A minibinder against a PAS fold-containing protein

A binder that covers exposed hydrocarbon must also provide for the polar groups beside it, which give up water when two proteins meet. That was the problem at this site on a PAS fold-containing protein from Hymenobacteraceae, where helices and loops place aliphatic side chains among charged ones. The binder was a 76-residue miniprotein, and each round tested a variant against the best design so far, called the reference. Every structure and every effect on binding described here was computed, not measured.

The target sequence: MITVSDNQFYELAYDPQKNRIYMRINNYWKSPDVVPNYLNDWNKVISLAAPGFTLLADFRNMITHPASVKELHEAVANKLFESRISYVAEVSPTDRIAVLQVSGVWKQIGKGSIKVADVVLGENILDQLTEAKA

The starting binder: SELDEEELNRIRYKVKLYFKYDENGNYRVVLAEYFRKGELVESKSFGSTEGAVEVVLDINSSELKELKEIIEEQHQ

Co-folded model of the target and the binder:
């Protein structure tokens, strides 16, 4: 497991054995200024990944973000799509309004997105999908 | 006459929510402004917007109904 970033607002890591990116979004981000390295950290973690990588996204602790931050999330979604991501498993926010926001941001990935109840189920489903293709 | 679910899902609303945090990281909506095609079509206030944070959602009709239910539950 290679940790690219781990702070109060997000975590990004890569497992080379599984070719899988792990993402956690935490808390409220009042503006892009509180996460100045977010896009650069995504560039780093995507550069570690091989084509066909999977993503496990944990949104449990996310609180709805303002419009200015939404543009960062849209930029990341576009990068993932352009980088040939294969499958996405996501754990939904516990905050119900954040669920509505996440659905709008991840639309480009939503066709491959799999909603799971927890991270363990997310790992298992992504493992099965990548093993079946092998 | 009546719109089906697919036709309702094509109808888009922009919603400006103004909310305040509590000590646990939860928030309560204090003002919701609903826009269709750039025009304010509905608003509902639950208190002062002083110090509130603005969030913008772009949602369809079924999501709008769900959002209104969530907001009503916050204030019940």
């Amino acid at each position: 497991m290679i940790t690219v970033s781990d702070n109060q607002f997000y975590e990004l890591a890569y497992d080379p054995q599984k070719n899988r990116i792990y993402m956690r979004i935490n808390n409220y981000w009042k503006s892009p200024d509180v996460v100045p390295n977010y896009l650069n950290d995504w560039n780093k973690v995507i550069s570690l990944a091989a084509p066909g990588f999977t993503l496990l996204a944990d949104f449990r602790n996310m609180i709805t973000h303002p419009a200015s931050v939404k543009e960062l999330h849209e930029a990341v979604a576009n990068k993932l799509f352009e980088s040939r991501i294969s499958y996405v498993a996501e754990v939904s926010p516990t905050d119900r309004i954040a669920v509505l926001q996440v659905s709008g941001v991840w639309k480009q990935i939503g066709k491959g997105s799999i909603k799971v109840a927890d991270v363990v189920l997310g790992e298992n489903i992504l493992d099965q999908l990548t093993e079946a293709k092998a | 006459s009546e719109l089906d679910e697919e036709e309702l899902n094509r109808i888009r609303y922009k919603v400006k929510l103004y909310f305040k945090y509590d000590e646990n990281g939860n928030y309560r909506v204090v003002l919701a402004e609903y826009f269709r095609k750039g025009e304010l079509v509905e608003s509902k206030s639950f208190g002062s917007t002083e110090g509130a944070v603005e969030v913008v959602l772009d949602i369809n009709s079924s999501e709008l109904k769900e959002l209104k239910e969530i907001i009503e539950e916050q204030h019940q």

Round 1 tried E63K in the binder's second helix, where the glutamate lay against target L100. The variant was dropped, being predicted to bind worse. It could not be placed on the target with confidence, so there were no new contacts to read. The site includes target K107, and a plausible inference is that a positive charge was less welcome here than a negative one.

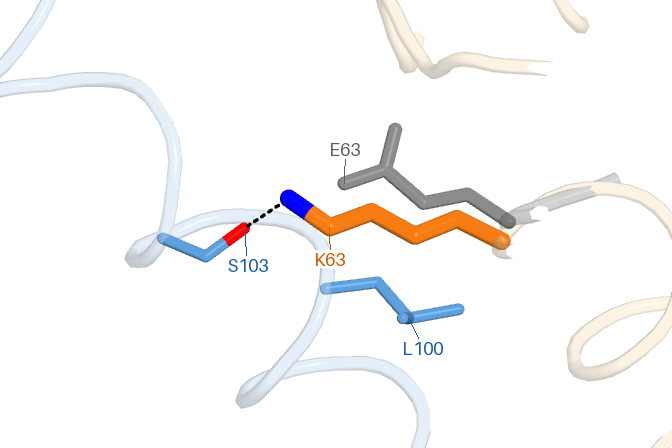
Binder E63K beside target L100 and S103, with the old side chain gray, the new one orange and target residues blue. Here and below, any dashes link polar atoms that lie close in one sampled model; a bond that most other predictions lack is treated as absent in the text.

Round 2 made V56A in the binder's fourth strand, trimming a valine that touched target A67. The substitution seemed inconsequential for predicted binding and was not kept. The alanine gave up that contact, while its backbone formed a hydrogen bond to target Q101. Either the changes offset each other or the valine had contributed little.

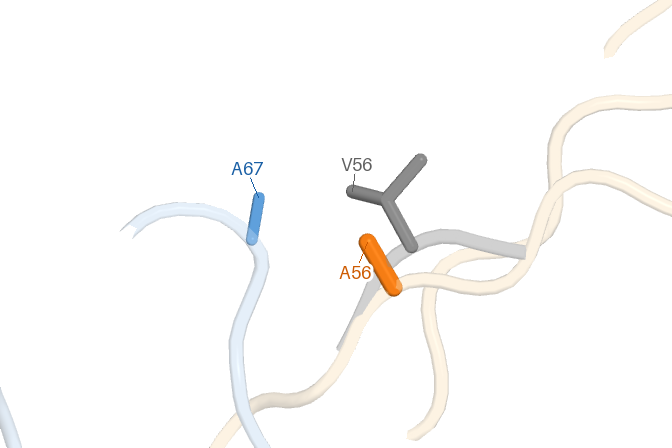
Binder V56A beside target A67.

Round 3 combined L17H+L57Y+I70Y. Binder L17, in the first strand, rested on target I97; L57, in the fourth, met target Q101; and I70, in the second helix, lay against target R96 and I97. On this prediction, the combination would weaken binding, so the reference stood. No reliable binding geometry emerged. Bulkier, more polar rings may have fitted poorly where aliphatic side chains had met the target helix, though no single substitution could be blamed.

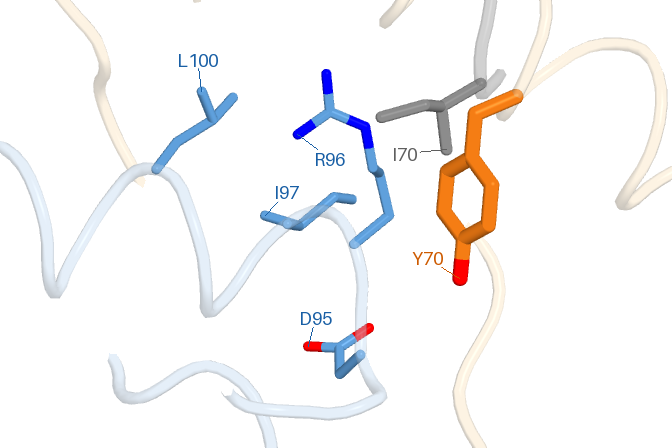
Binder I70Y with target D95, R96, I97 and L100.

Round 4 tested E73K, reversing a charge in the second helix that formed a salt bridge with target R96. Against the reference, the computed outcome was a wash, and E73 stayed. The lysine found no lasting partner. Elsewhere, binder E54 gained a main-chain hydrogen bond with target A67, while binder Y21 left target I63 and binder V56 left target A67. The salt bridge may have been worth little, as is common near solvent, or the new bond may have compensated.

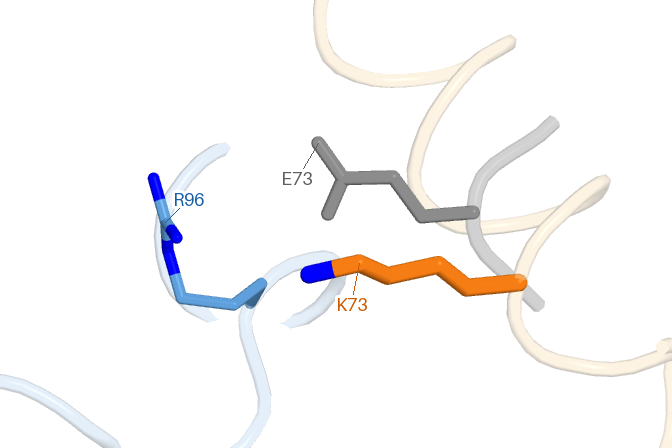
Binder E73K beside target R96.

Round 5 introduced D4T+N24K+E42K, the first two in loops and the third in the third strand. None of the original residues was in steady contact with the target. The combination shifted predicted binding favorably, by a large margin, and became the reference. T4 and K42 remained out of contact, and K24 only grazed target I63.

The interface nevertheless rearranged. Binder Y21 gained a hydrogen bond to the backbone of target T64 and lost target I63, binder V53 moved from target Y28 to P66, and the backbones of binder E54 and target A67 became hydrogen bonded as binder V56 lost its contact with that alanine. The substitutions made the binder's net charge more positive, which may have favored a different seating, but this round could not separate their contributions.

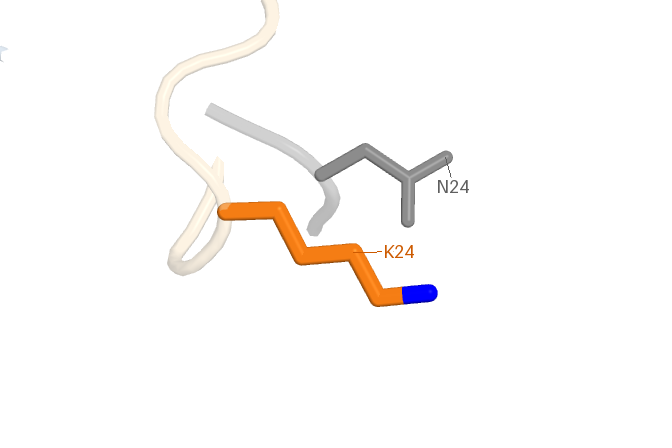
Binder N24K, with the old binder superimposed on the new pose and no target residue near enough to draw.

Round 6 put Y27K into a binder loop. The tyrosine lay against target I63, D95 and I97 and was hydrogen bonded to D95. This variant was predicted to bind far worse and was dropped. The lysine formed a salt bridge with target D95 and touched target T64, but the contacts with the isoleucines were gone, and binder F19 lost its own contact with T64. An ion pair was apparently a poor exchange for a ring that could cover hydrocarbon while satisfying the aspartate.

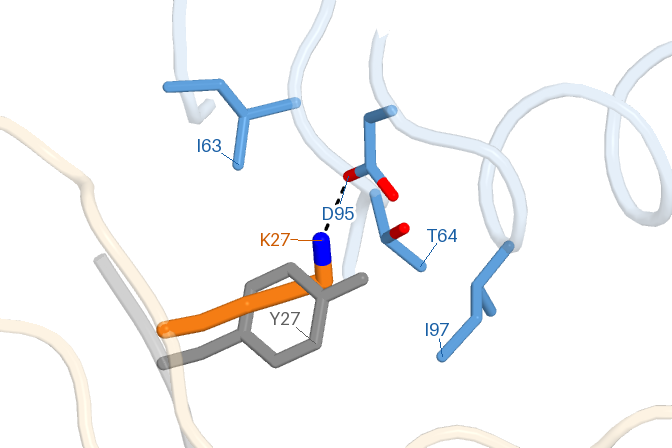
Binder Y27K with target I63, T64, D95 and I97.

Round 7 made S45T in the third strand, at a serine with no persistent target contact. The substitution appeared favorable to modelled binding and was carried forward. The threonine did not engage the target either, so the contacts offered no explanation. Beta-branched residues generally suit strands, and a steadier sheet is one possibility.

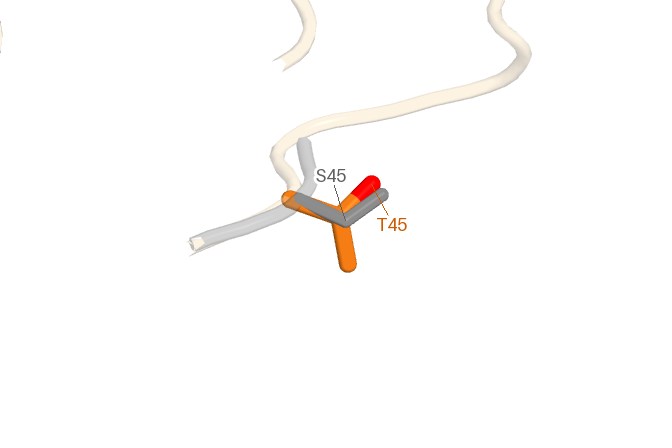
Binder S45T, with no target residue close enough to show.

Round 8 tried K24N, restoring the starting residue where the loop lysine brushed target I63. By this prediction, binding would be no different, and the reference kept K24. The asparagine brushed I63 just as lightly. This suggested that the gain in round 5 did not depend on the lysine and owed more to D4T, E42K or both.

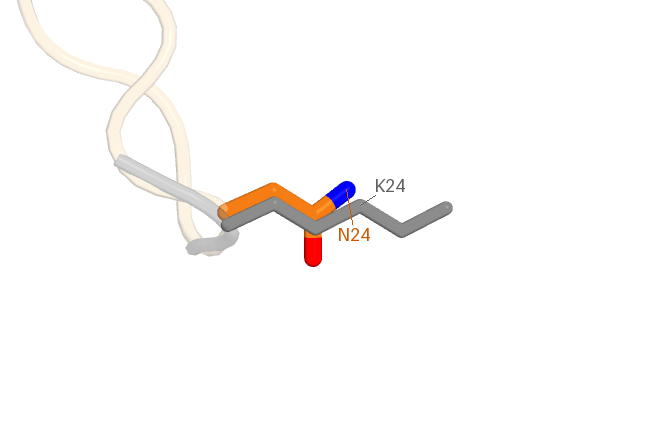
Binder K24N, with no target residue within drawing range.

Round 9 tested K16R in the first strand, where the lysine had no steady partner on the target. The predicted outcome relative to the reference was a large loss, and K16 was retained. Arginine had no steady partner either, leaving the result unexplained by the contacts. The charge was unchanged, so perhaps the broader guanidinium group sat badly within the binder itself.

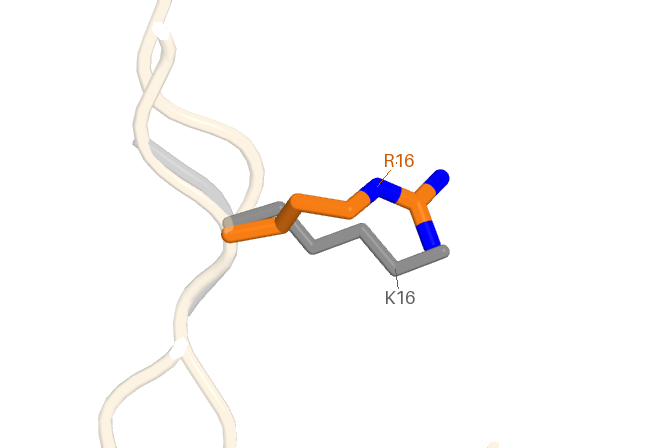
Binder K16R, with no target residue near enough to appear.

Round 10 returned to the loop tyrosine with Y27M, replacing the ring that covered target I63 and I97 and donated a hydrogen bond to target D95. The substitution shifted computed binding sharply for the worse and was discarded. The model gave no dependable placement for the complex. Methionine is hydrophobic but flexible and has no hydroxyl. Taken with the lysine result, this suggested that the site favored a flat ring and a polar tip together.

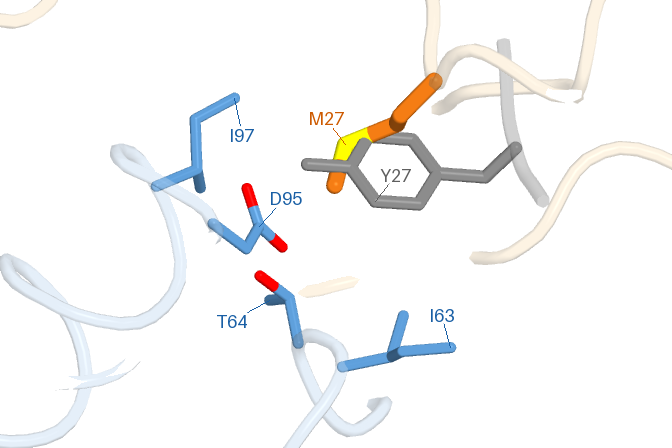
Binder Y27M with target I63, T64, D95 and I97.

Round 11 made N60L in the loop between the fourth strand and second helix, where the asparagine only just reached target K107. The variant was dropped, with far worse predicted binding. Its position on the target was uncertain. Asparagine can adopt backbone angles and make local hydrogen bonds that leucine does not readily match, so the cost may have arisen in the shape of the loop.

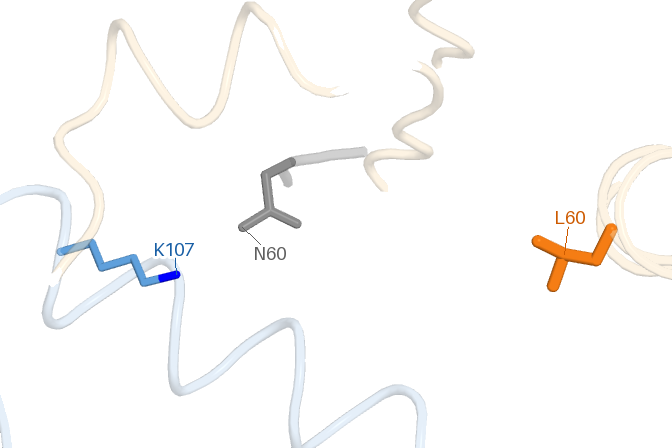
Binder N60L near target K107, with the variant superimposed on the earlier design's pose.

Round 12 tried E54D in the fourth strand, shortening a residue whose backbone was hydrogen bonded to that of target A67. The substitution seemed strongly unfavorable to predicted binding and was not adopted. The aspartate lacked that bond and merely skimmed target Y28 and P66. Binder V53 returned to target Y28, and binder F19 lost target T64 and I97. Binder R12 also moved away from the like charge of target K107, evidently without enough benefit to compensate. Aspartate is a poorer strand former than glutamate, which could explain how a side-chain change undid a main-chain bond.

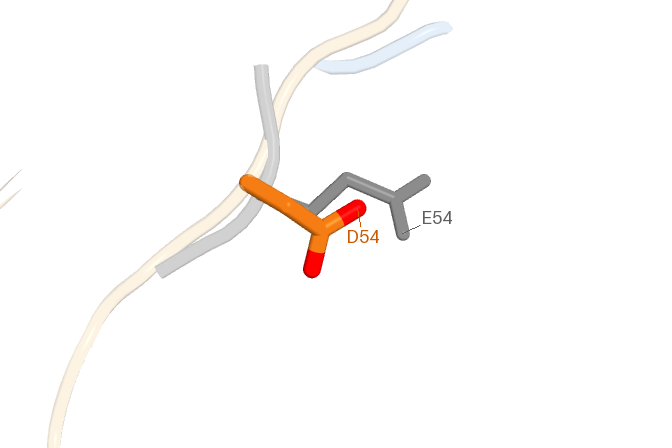
Binder E54D, with the old binder overlaid on the new pose and no target residue close enough to draw.

Round 13 combined Y27T+V55R+E73L. In the reference, binder Y27 engaged target I63, D95 and I97, binder V55 in the fourth strand rested on target T64, and binder E73 paired with target R96. On this prediction, binding would be much weaker, and the reference was unchanged. No trustworthy pose was found. The earlier Y27 variants made loss of the tyrosine a likely contributor, but the bulky arginine and the leucine were not tested separately.

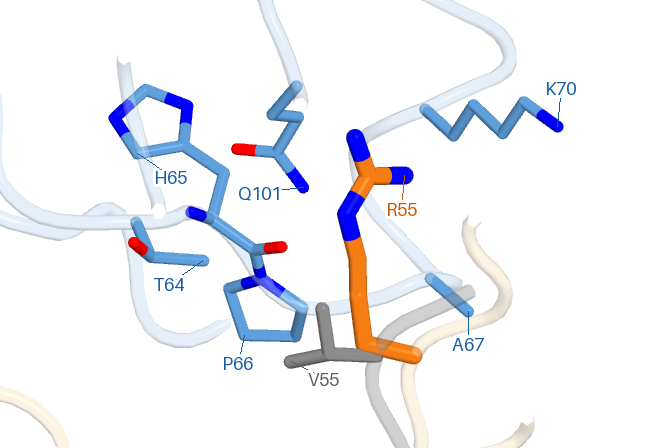
Binder V55R with target T64, H65, P66, A67, K70 and Q101, the variant overlaid on the earlier design's pose.

Round 14 introduced Y21W+E54D+L57H. Binder Y21, in a loop, lay against target Y28 and P66 and was hydrogen bonded to the backbone of target T64; E54 made the main-chain bond to target A67; and L57 touched target Q101. The computed outcome against the reference was a heavy loss, and none of the three was kept. The complex could not be modelled confidently. E54D had been very costly alone, so the result said little about the tryptophan or histidine individually.

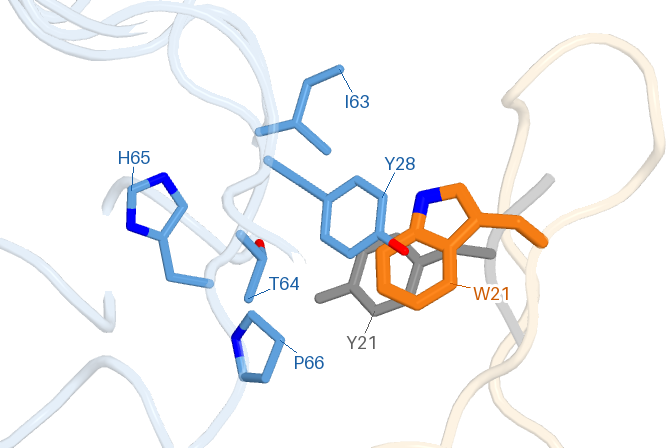
Binder Y21W with target Y28, I63, T64, H65 and P66, the variant superimposed on the earlier design's pose.

Round 15 made K20H at a loop position with no sustained target contact. The substitution shifted predicted binding favorably and entered the reference. The histidine also stayed out of contact, but neighboring Y21 regained target I63 and binder L57 reached target I97. Meanwhile binder F19 lost target I97 and binder V55 lost target T64. The benefit was presumably indirect, perhaps through an adjustment of the loop carrying Y21.

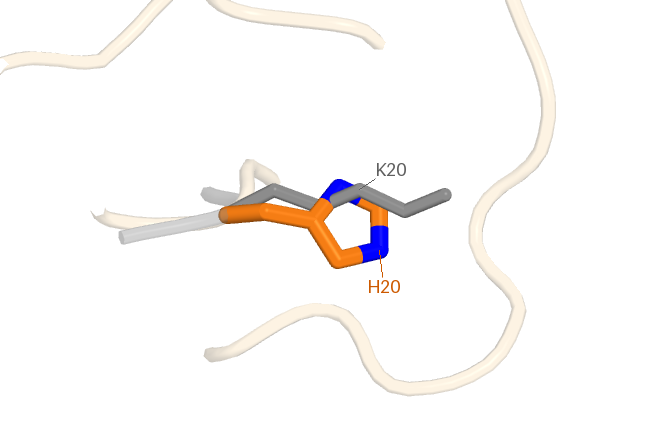
Binder K20H, with no target residue near enough to show.

Round 16 tested I59T in the fourth strand, where the isoleucine made only glancing contact with target L100. The variant was predicted to bind far worse and was dropped. It had no well-defined placement on the target. So slight a contact hardly explained the loss; the isoleucine may instead have supported the binder's own packing in a way that smaller, polar threonine could not.

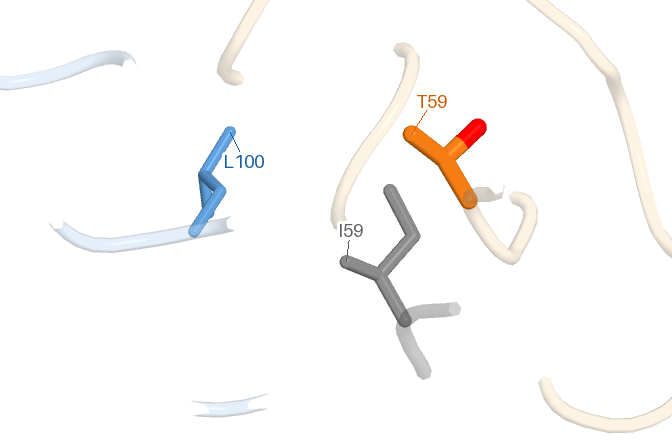
Binder I59T beside target L100.

The best design overall was the one from round 15, which carried D4T+K20H+N24K+E42K+S45T. It had a confidently modelled interface and was predicted to bind far better than the start.

Its sequence: SELTEEELNRIRYKVKLYFHYDEKGNYRVVLAEYFRKGELVKSKTFGSTEGAVEVVLDINSSELKELKEIIEEQHQ

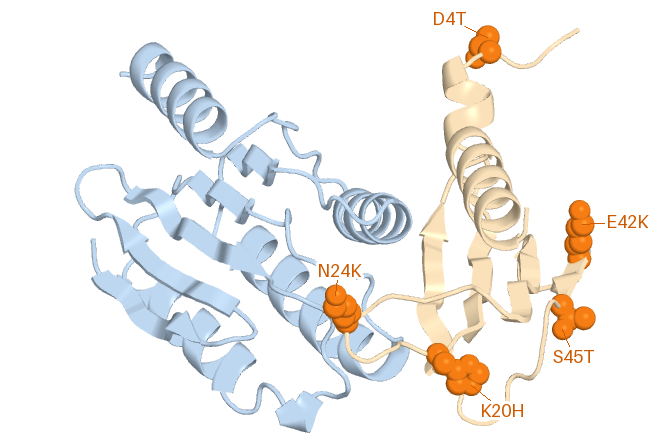
The whole final complex, with the target pale blue, the binder pale orange and side chains that differ from the start as orange spheres.

The predictions favored a binder that covered target I97 and L100 with aliphatic side chains. In the final model, binder L17, L57, L67 and I70 gathered around I97, with L67 also reaching L100. Acidic residues bordered this patch: binder E63 formed a hydrogen bond to target S103 and a salt bridge with target K107, and binder E73 paired with target R96. Charge reversal was unfavorable at position 63 but tolerated at 73.

Along the target's loops, the models favored tyrosine at binder position 27, spanning target I63, T64 and I97 while bonding to D95, and glutamate at 54, with its backbone bonded to target A67. Binder F19 and Y21 added aromatic surface, although neither was tested alone, and position 56 tolerated a smaller side chain.

The changes to avoid, on these predictions, were replacing binder Y27, shortening E54, making position 63 positive and putting polar rings at 17, 57 and 70 together. Binder K16, I59 and N60 were also best left alone, despite having little or no target contact. All the predicted gains came from substitutions at or beyond the edge of the interface, with its central side chains preserved.